# An antibody Fv against Mediator subunit 20

A helical lysine close to the C-terminus marked the site studied on Mediator of RNA polymerase II transcription subunit 20 (mdt-20) from Caenorhabditis briggsae. Both chains of the starting Fv converged on it. All structures and binding effects described here were computed, and nothing was measured.

Target: MGVSWVFEAEQTAKSVERILEGIGAELMGQFQVDVIPYNPATPSTDYATNIVMHHSKCPQSTFSICPKTDFRVSPKAVCDRGFDLILGKLAGGLVIDNAGKIEINGNEYNIHSDWTVRVGTATQGTTVKGVVVEVEYDPTVIIVQCREMMAEFIKQVFNKYHETQPEIFKITEKPERYSTLDTMWQYLQIAAKLRKKT

Starting Fv: VH: EVQLVQSGAEVKKPGATVKISCKVSGYTFTDYWMNWVQQAPGKGLEWMGYVQPRDGKTYYAEKFQGRVTITADTSTDTAYMELSSLRSEDTAVYYCARDKPYWSDWFDPWGQGTTVTVSS VL: DIQMTQSPSSLSASVGDRVTITCKASQSISSYVDWYQQKPGKAPKLLIYAASSLQSGVPSRFSGSGSGTDFTFTISSLQPEDIATYYCQQSYDTPYTFGGGTKVEIK

A model of the two together, with the target as the first chain:
Amino acid sequence: MGVSWVFEAEQTAKSVERILEGIGAELMGQFQVDVIPYNPATPSTDYATNIVMHHSKCPQSTFSICPKTDFRVSPKAVCDRGFDLILGKLAGGLVIDNAGKIEINGNEYNIHSDWTVRVGTATQGTTVKGVVVEVEYDPTVIIVQCREMMAEFIKQVFNKYHETQPEIFKITEKPERYSTLDTMWQYLQIAAKLRKKT
Amino acid sequence: EVQLVQSGAEVKKPGATVKISCKVSGYTFTDYWMNWVQQAPGKGLEWMGYVQPRDGKTYYAEKFQGRVTITADTSTDTAYMELSSLRSEDTAVYYCARDKPYWSDWFDPWGQGTTVTVSS
Amino acid sequence: DIQMTQSPSSLSASVGDRVTITCKASQSISSYVDWYQQKPGKAPKLLIYAASSLQSGVPSRFSGSGSGTDFTFTISSLQPEDIATYYCQQSYDTPYTFGGGTKVEIK
């Protein structure tokens, strides 16, 4: 997977898809992301929520983040698909919060082979919370090589959203390899905001 | 150790504007969201809205939309709530309250409160 | 908007009594209910979060229970310092909303 820029769109999913179709995007199929909070079973002075996530493009993986100040200091892991079953059985462990779950379901598009755009509707239970767009530039995993180009792509396609780049893109040090955990952090941030209306 | 310290009491005339400050210490201001809550005399608590200090994004309760402006100044670690076109029914105590953004949305701690009196 | 219906609006009890306050949400909100104590002239103070979790430093006589739409806050043995108004609040969806409050007094 390449570098992704994930954002909330103000338009409907259909409106966003119409824009993509208008520039020649090819529908490639469906995608799903879920964001599932797990809470401590017992009271604690140092309460920490563990967020478990899945992306349908990584069907063998479970992503776990305990979000802190920022991504770099947040405990995180990539585990196999069986991890969810273990979480529920740990003594003194974590309790799943199904009602707090955010699900993002939608369609994936390809543009000129290099760009993948995922457009999904976010829901909590039966309530629609918003529209989420993931723009992925497939050829690189180095943020500094593509972040300006990605902003220009978003500006040209949507004429919007390019002004607020993801927190992960504000790297001031040497280029780091982008990973799927970086994409999942962006989904986590958006889901947390969507749960509280923007 | 975490503290939210609000500015002092205000007396205003109808139609005026009030701006209340909430200075934080003991935590990283940009890692949490800041809420504002109104409590009219003898009444319950009413949520007004929030600001996300990291990017300045806001959400306002419909009752206050158009009159309230909530801001954050990350250089001074201070949140502000500004309420315009004041009416006598805006006489209340106003609280700032911190919440954690990741499904841990309870308010802890609260500021000490700021009394605003609107009288002619 | 999610309405929180809190009852009773006031109660009077003796020291040592068990006190029960309820909140009902207008829709299912899982365990996204918090309980606050407000003493006269003071800011609200968090007692219970996530329906049943006791905040650090809060006496064990305070407890909460419930899930979905029906929530209960309990003081197992009322003390003189527990004179206050108590509020439930839902944190499931914005606008965040509070119950109407319950004023607790000593007979």

Numbering is sequential along each chain rather than by an antibody scheme. Antibody residues carry VH or VL, and those without a prefix belong to the target.

The lysine, Lys196, formed salt bridges with VH Asp99 and VH Asp105 and was flanked by the basic Lys193, Arg195 and Lys197. Nearby, CDR-H3 lay against a largely nonpolar surface. Each mutant was compared with the working design, the best variant up to that point.

## The surroundings of Lys196

The first mutant combined VL Tyr49→Ile in the framework with VL Asp93→Tyr in CDR-L3, and it performed about as well as the starting Fv in silico. VL position 49 exchanged contact with Tyr47 for contact with Pro43. VL position 93 gave up a salt bridge to Lys129 and instead rested against Lys196, Lys197 and Thr198. The pose shifted and CDR-H1 contacts rearranged, so gains and losses may have cancelled. Neither mutation was kept.

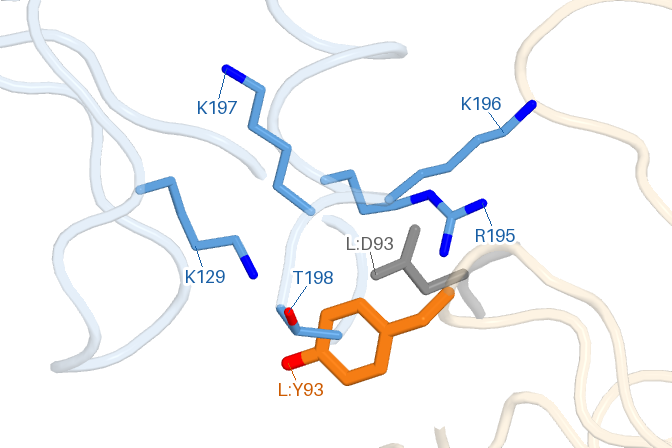
VL Asp93→Tyr near Lys129 and Arg195 to Thr198, with the old binder overlaid on the new pose, the old side chain in gray, the new one in orange and target residues in blue. Only one of the repeated predictions is pictured each time, with dashes for its possible hydrogen bonds; the description keeps to bonds found in a majority of the models.

With VH Tyr50→Gln in CDR-H2, the modelled interface deteriorated. The tyrosine had lain against Lys196, whereas the mutant could not be placed reliably on the target. An aromatic ring offers a broad face to the hydrocarbon stem of a lysine, and flexible, polar glutamine was probably a poor substitute. The tyrosine stayed.

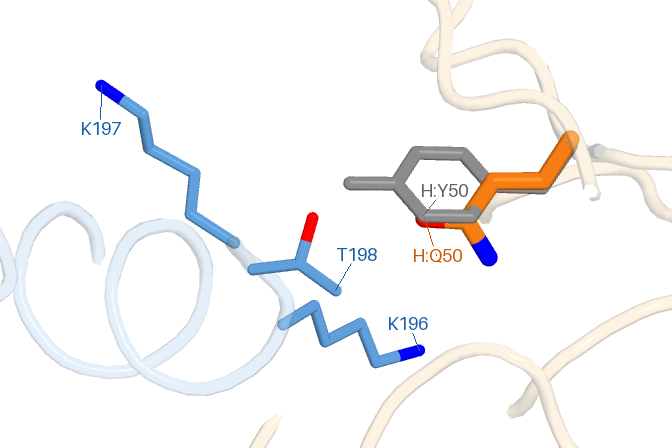
VH Tyr50→Gln beside Lys196, Lys197 and Thr198.

Pairing VH Trp33→Tyr in CDR-H1 with VH Tyr50→Trp gave a mutant that far outperformed the working design in silico. Both positions touched Lys196 before and after, but the larger ring had changed places. VL Tyr96 gained a hydrogen bond to Lys196, and VH Lys57 no longer crowded the like charge of Lys193, although hydrogen bonds to the backbones of Thr69 and Tyr47 were lost. The new arrangement may have enclosed Lys196 more snugly, but neither mutation could be credited alone. Both entered the working design.

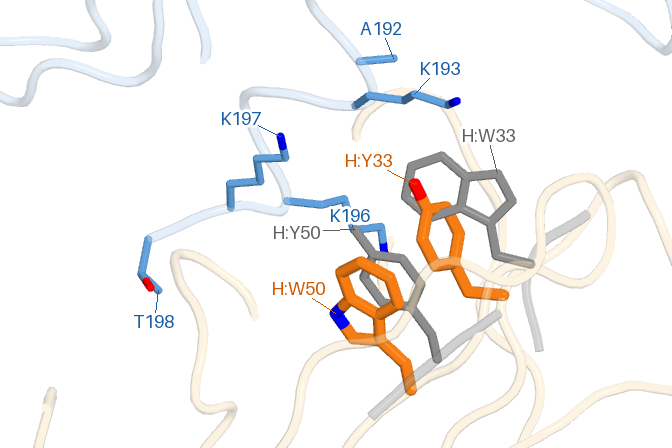
VH Trp33→Tyr and VH Tyr50→Trp, shown with Lys193, Lys196 and Lys197.

## CDR-H3 and the target helix

The reversion VH Trp50→Tyr, together with VH Trp103→Tyr, caused a large deterioration of the modelled interface. VH Trp50 had contacted Lys196, while VH Trp103 had nestled among Val35, Pro37, Ile51, Gly100, Ala191, Ala192 and Arg195 and hydrogen-bonded to the Gly100 backbone. No dependable pose emerged for the mutant. Tyrosine probably filled that pocket less well than the larger indole, although the reversion could also have contributed. Both tryptophans were retained.

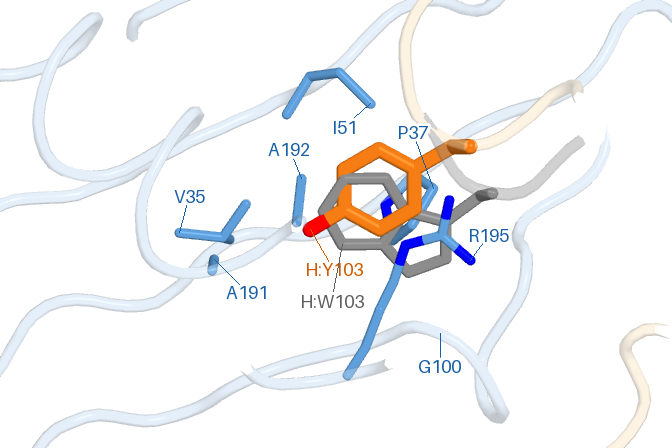
VH Trp103→Tyr among Val35, Pro37, Ile51, Gly100, Ala191, Ala192 and Arg195.

The single mutant VH Tyr102→Phe underperformed by a wide margin in silico and was dropped. The tyrosine had touched Pro67, Leu188, Gln189 and Ala192 and formed a hydrogen bond with Gln189. The mutant's placement was too uncertain to assign contacts. Because phenylalanine lacks only the hydroxyl, the result suggested that this polar group mattered.

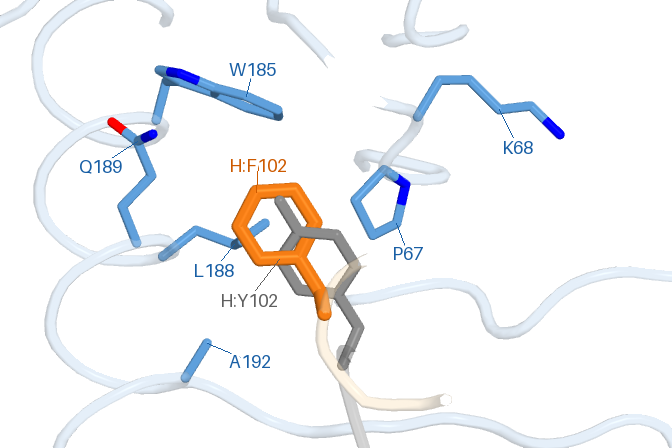
VH Tyr102→Phe with Pro67, Leu188, Gln189 and Ala192.

After VH Asp105→Trp, the modelled interface deteriorated sharply. The aspartate had formed salt bridges with both Arg195 and Lys196, and the mutant yielded no trustworthy binding geometry. Loss of charge pairing, the bulk of the indole, or both could have been responsible. The working design kept the aspartate.

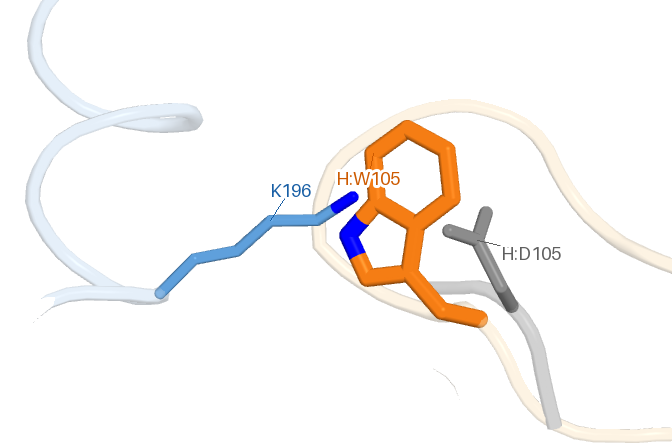
VH Asp105→Trp near Lys196, with the old binder overlaid on the new pose.

## CDR-L3 and the neighbouring VH loops

VL Tyr96→Trp in CDR-L3 improved the modelled interface and was carried forward. The tyrosine's hydrogen bond to Lys196 gave way to packing by the indole. In CDR-H2, VH Gln52 gained a hydrogen bond to Lys193, and VH Tyr59 gained contact with Lys197 and a hydrogen bond to the Thr198 backbone. A broader aromatic face may have suited Lys196 better than a hydroxyl, although these indirect gains may also have helped.

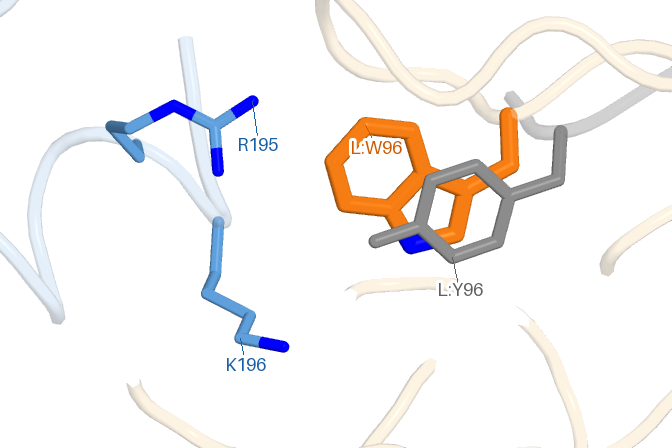
VL Tyr96→Trp beside Arg195 and Lys196.

A mutant carrying VH Lys57→Asp in CDR-H2 and VL Tyr92→His in CDR-L3 roughly matched the working design in silico. VH Lys57 had only grazed Lys193, whereas the aspartate formed salt bridges with Lys193 and Lys197. The histidine kept a backbone hydrogen bond to Arg195 but lost the tyrosine's contacts with Ala99 and Gln124. A gain on one chain may have offset a loss on the other, and neither mutation was adopted.

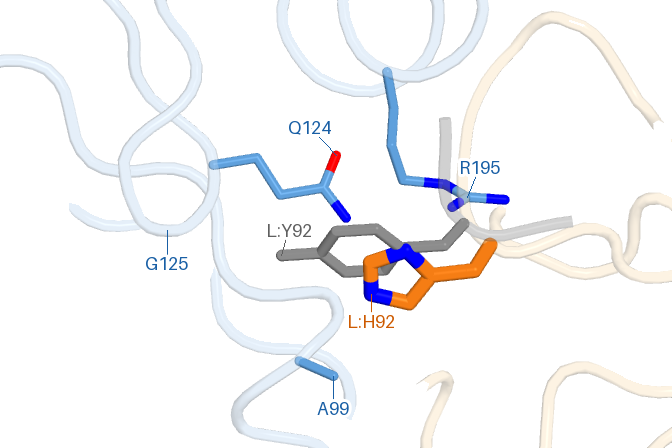
VL Tyr92→His with Ala99, Gln124, Gly125 and Arg195.

Combining VH Lys57→Asn with VH Pro101→Met in CDR-H3 left the modelled interface about as good as before. Asparagine, like lysine, made only glancing contact with Lys193. Methionine brushed Ala192 and Lys196 as proline had, and just reached Gln189. Neither engaged the target closely, which probably explained the lack of effect, and the pair was set aside.

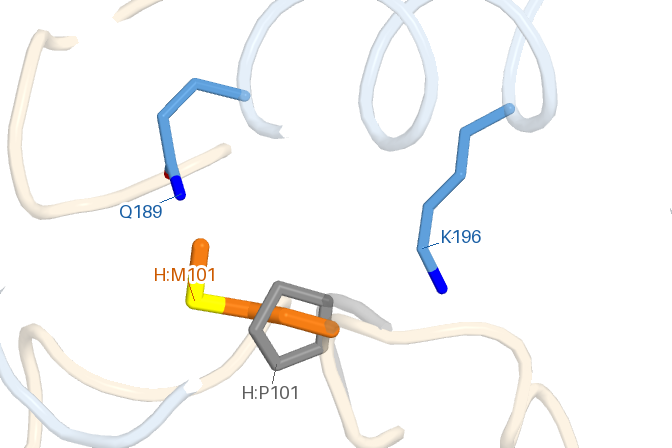
VH Pro101→Met near Gln189 and Lys196.

With VH Tyr102→Leu in CDR-H3, the Fv greatly underperformed the working design in silico. The tyrosine had rested against Pro67, Gln189 and Ala192 and hydrogen-bonded to Gln189, while the leucine mutant had no reliable pose. As with phenylalanine, nonpolar bulk alone appeared insufficient, and the tyrosine remained.

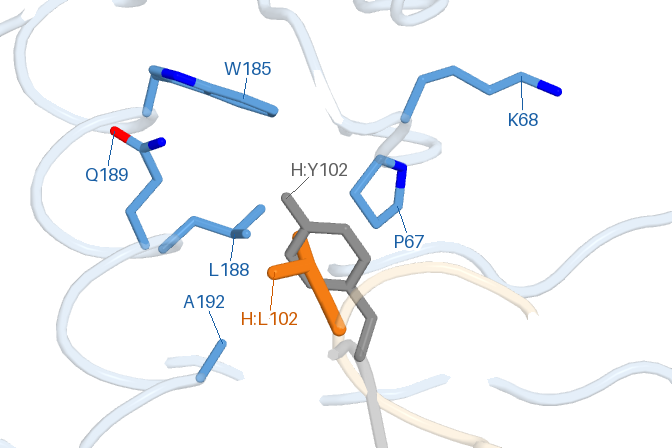
VH Tyr102→Leu with Pro67, Leu188, Gln189 and Ala192.

## The rim formed by CDR-H2 and CDR-L3

VH Lys57→Glu, made together with VH Lys100→Arg in CDR-H3, slightly improved the modelled interface. Where the lysine had scarcely reached Lys193, glutamate lay against it and formed salt bridges with Lys193 and Lys197, though it also approached the like charge of Glu8. VH position 100 kept its backbone hydrogen bond to Lys196, and VH Tyr102 lost one to Thr49. The new charge pairing was a plausible source of the small gain, but it was not tested alone. Both mutations joined the working design.

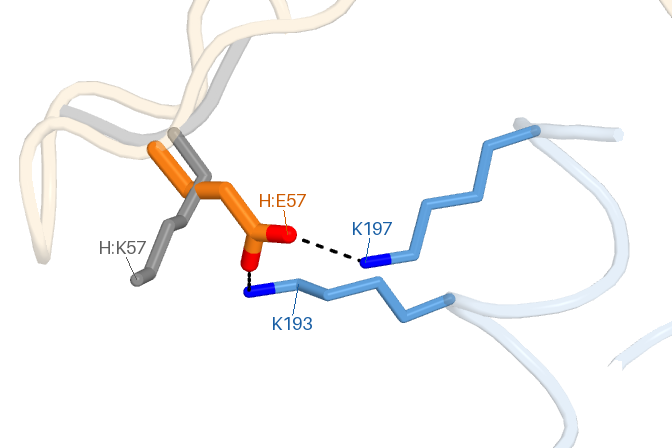
VH Lys57→Glu beside Lys193 and Lys197.

VH Tyr59→Asp in CDR-H2 made no appreciable difference in silico and was not kept. Aspartate preserved the contacts with Lys197 and Thr198 and added a hydrogen bond to Thr198, while other contacts came and went elsewhere. The ring therefore seemed dispensable here.

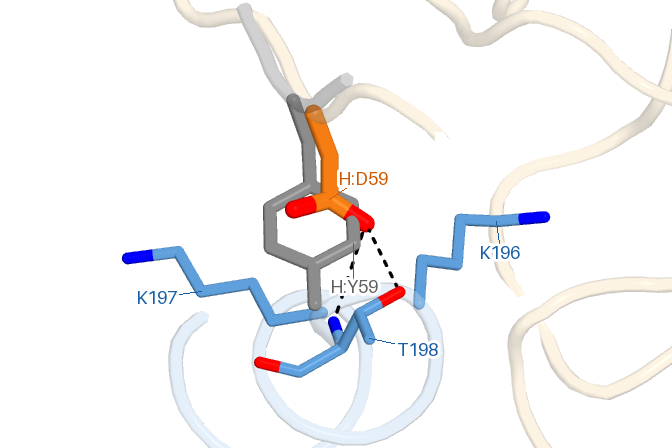
VH Tyr59→Asp with Lys196, Lys197 and Thr198.

The VL Tyr92→Phe mutant performed on a par with the working design in silico and did not replace it. Phenylalanine still lay against Ala99 and Gln124, but the hydrogen bonds to Ala99, Gln124 and Arg195 disappeared. Either these contributed little or new VH contacts with Tyr47, Thr49 and Thr198 compensated.

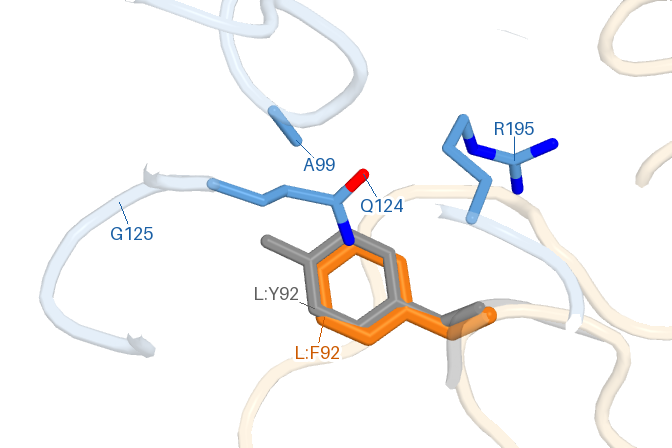
VL Tyr92→Phe with Ala99, Gln124, Gly125 and Arg195.

With VH Arg54→His in CDR-H2, the modelled interface neither improved nor deteriorated noticeably. Arginine had only skimmed Thr69, and histidine made no consistent target contact, suggesting a peripheral position. The arginine stayed.

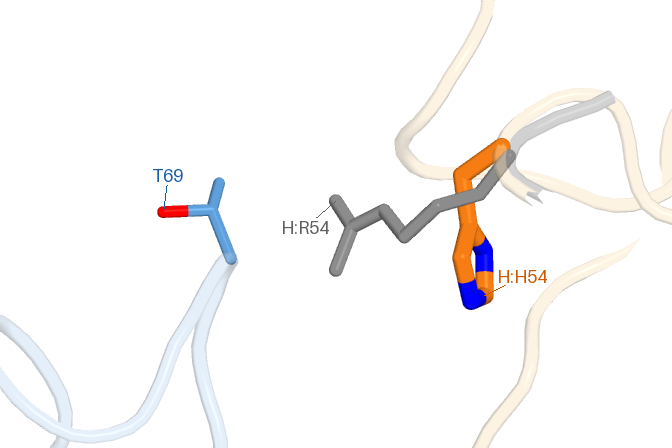
VH Arg54→His, shown with Thr69.

## The whole interface

The best design carried VH Trp33→Tyr, VH Tyr50→Trp, VH Lys57→Glu, VH Lys100→Arg and VL Tyr96→Trp. It far outperformed the starting Fv in silico, and its interface was predicted with confidence.

Final Fv: VH: EVQLVQSGAEVKKPGATVKISCKVSGYTFTDYYMNWVQQAPGKGLEWMGWVQPRDGETYYAEKFQGRVTITADTSTDTAYMELSSLRSEDTAVYYCARDRPYWSDWFDPWGQGTTVTVSS VL: DIQMTQSPSSLSASVGDRVTITCKASQSISSYVDWYQQKPGKAPKLLIYAASSLQSGVPSRFSGSGSGTDFTFTISSLQPEDIATYYCQQSYDTPWTFGGGTKVEIK

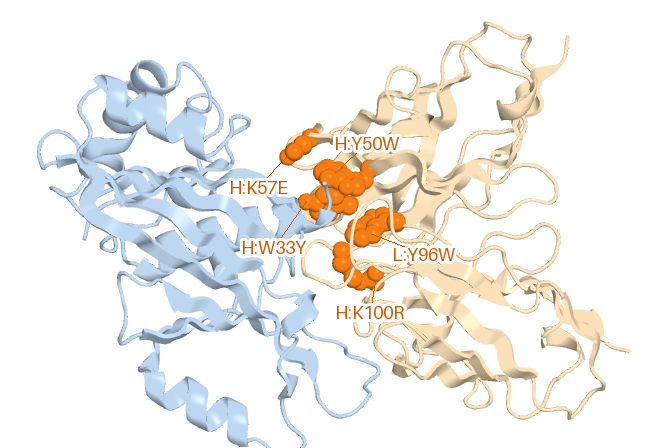
The final complex, with the target in pale blue, the Fv in pale orange and side chains that differ from the start as orange spheres.

The predictions favored surrounding Lys196 with aromatic rings and negative charge. VH Tyr33, VH Trp50 and VL Trp96 supplied the rings, and VH Asp99 and VH Asp105 the carboxylates. In CDR-H3 they also favored VH Tyr102, with its hydrogen bond to Gln189, and probably VH Trp103 in the pocket by Val35, Pro37 and Ile51, although that residue was never mutated alone. An acidic residue at VH position 57, facing Lys193 and Lys197, offered at most a small predicted benefit.

VH positions 54 and 59 and VL position 92 tolerated the substitutions tried. The predictions argued against glutamine in place of the ring at VH position 50, purely nonpolar replacements for VH Tyr102, and a bulky neutral residue in place of VH Asp105.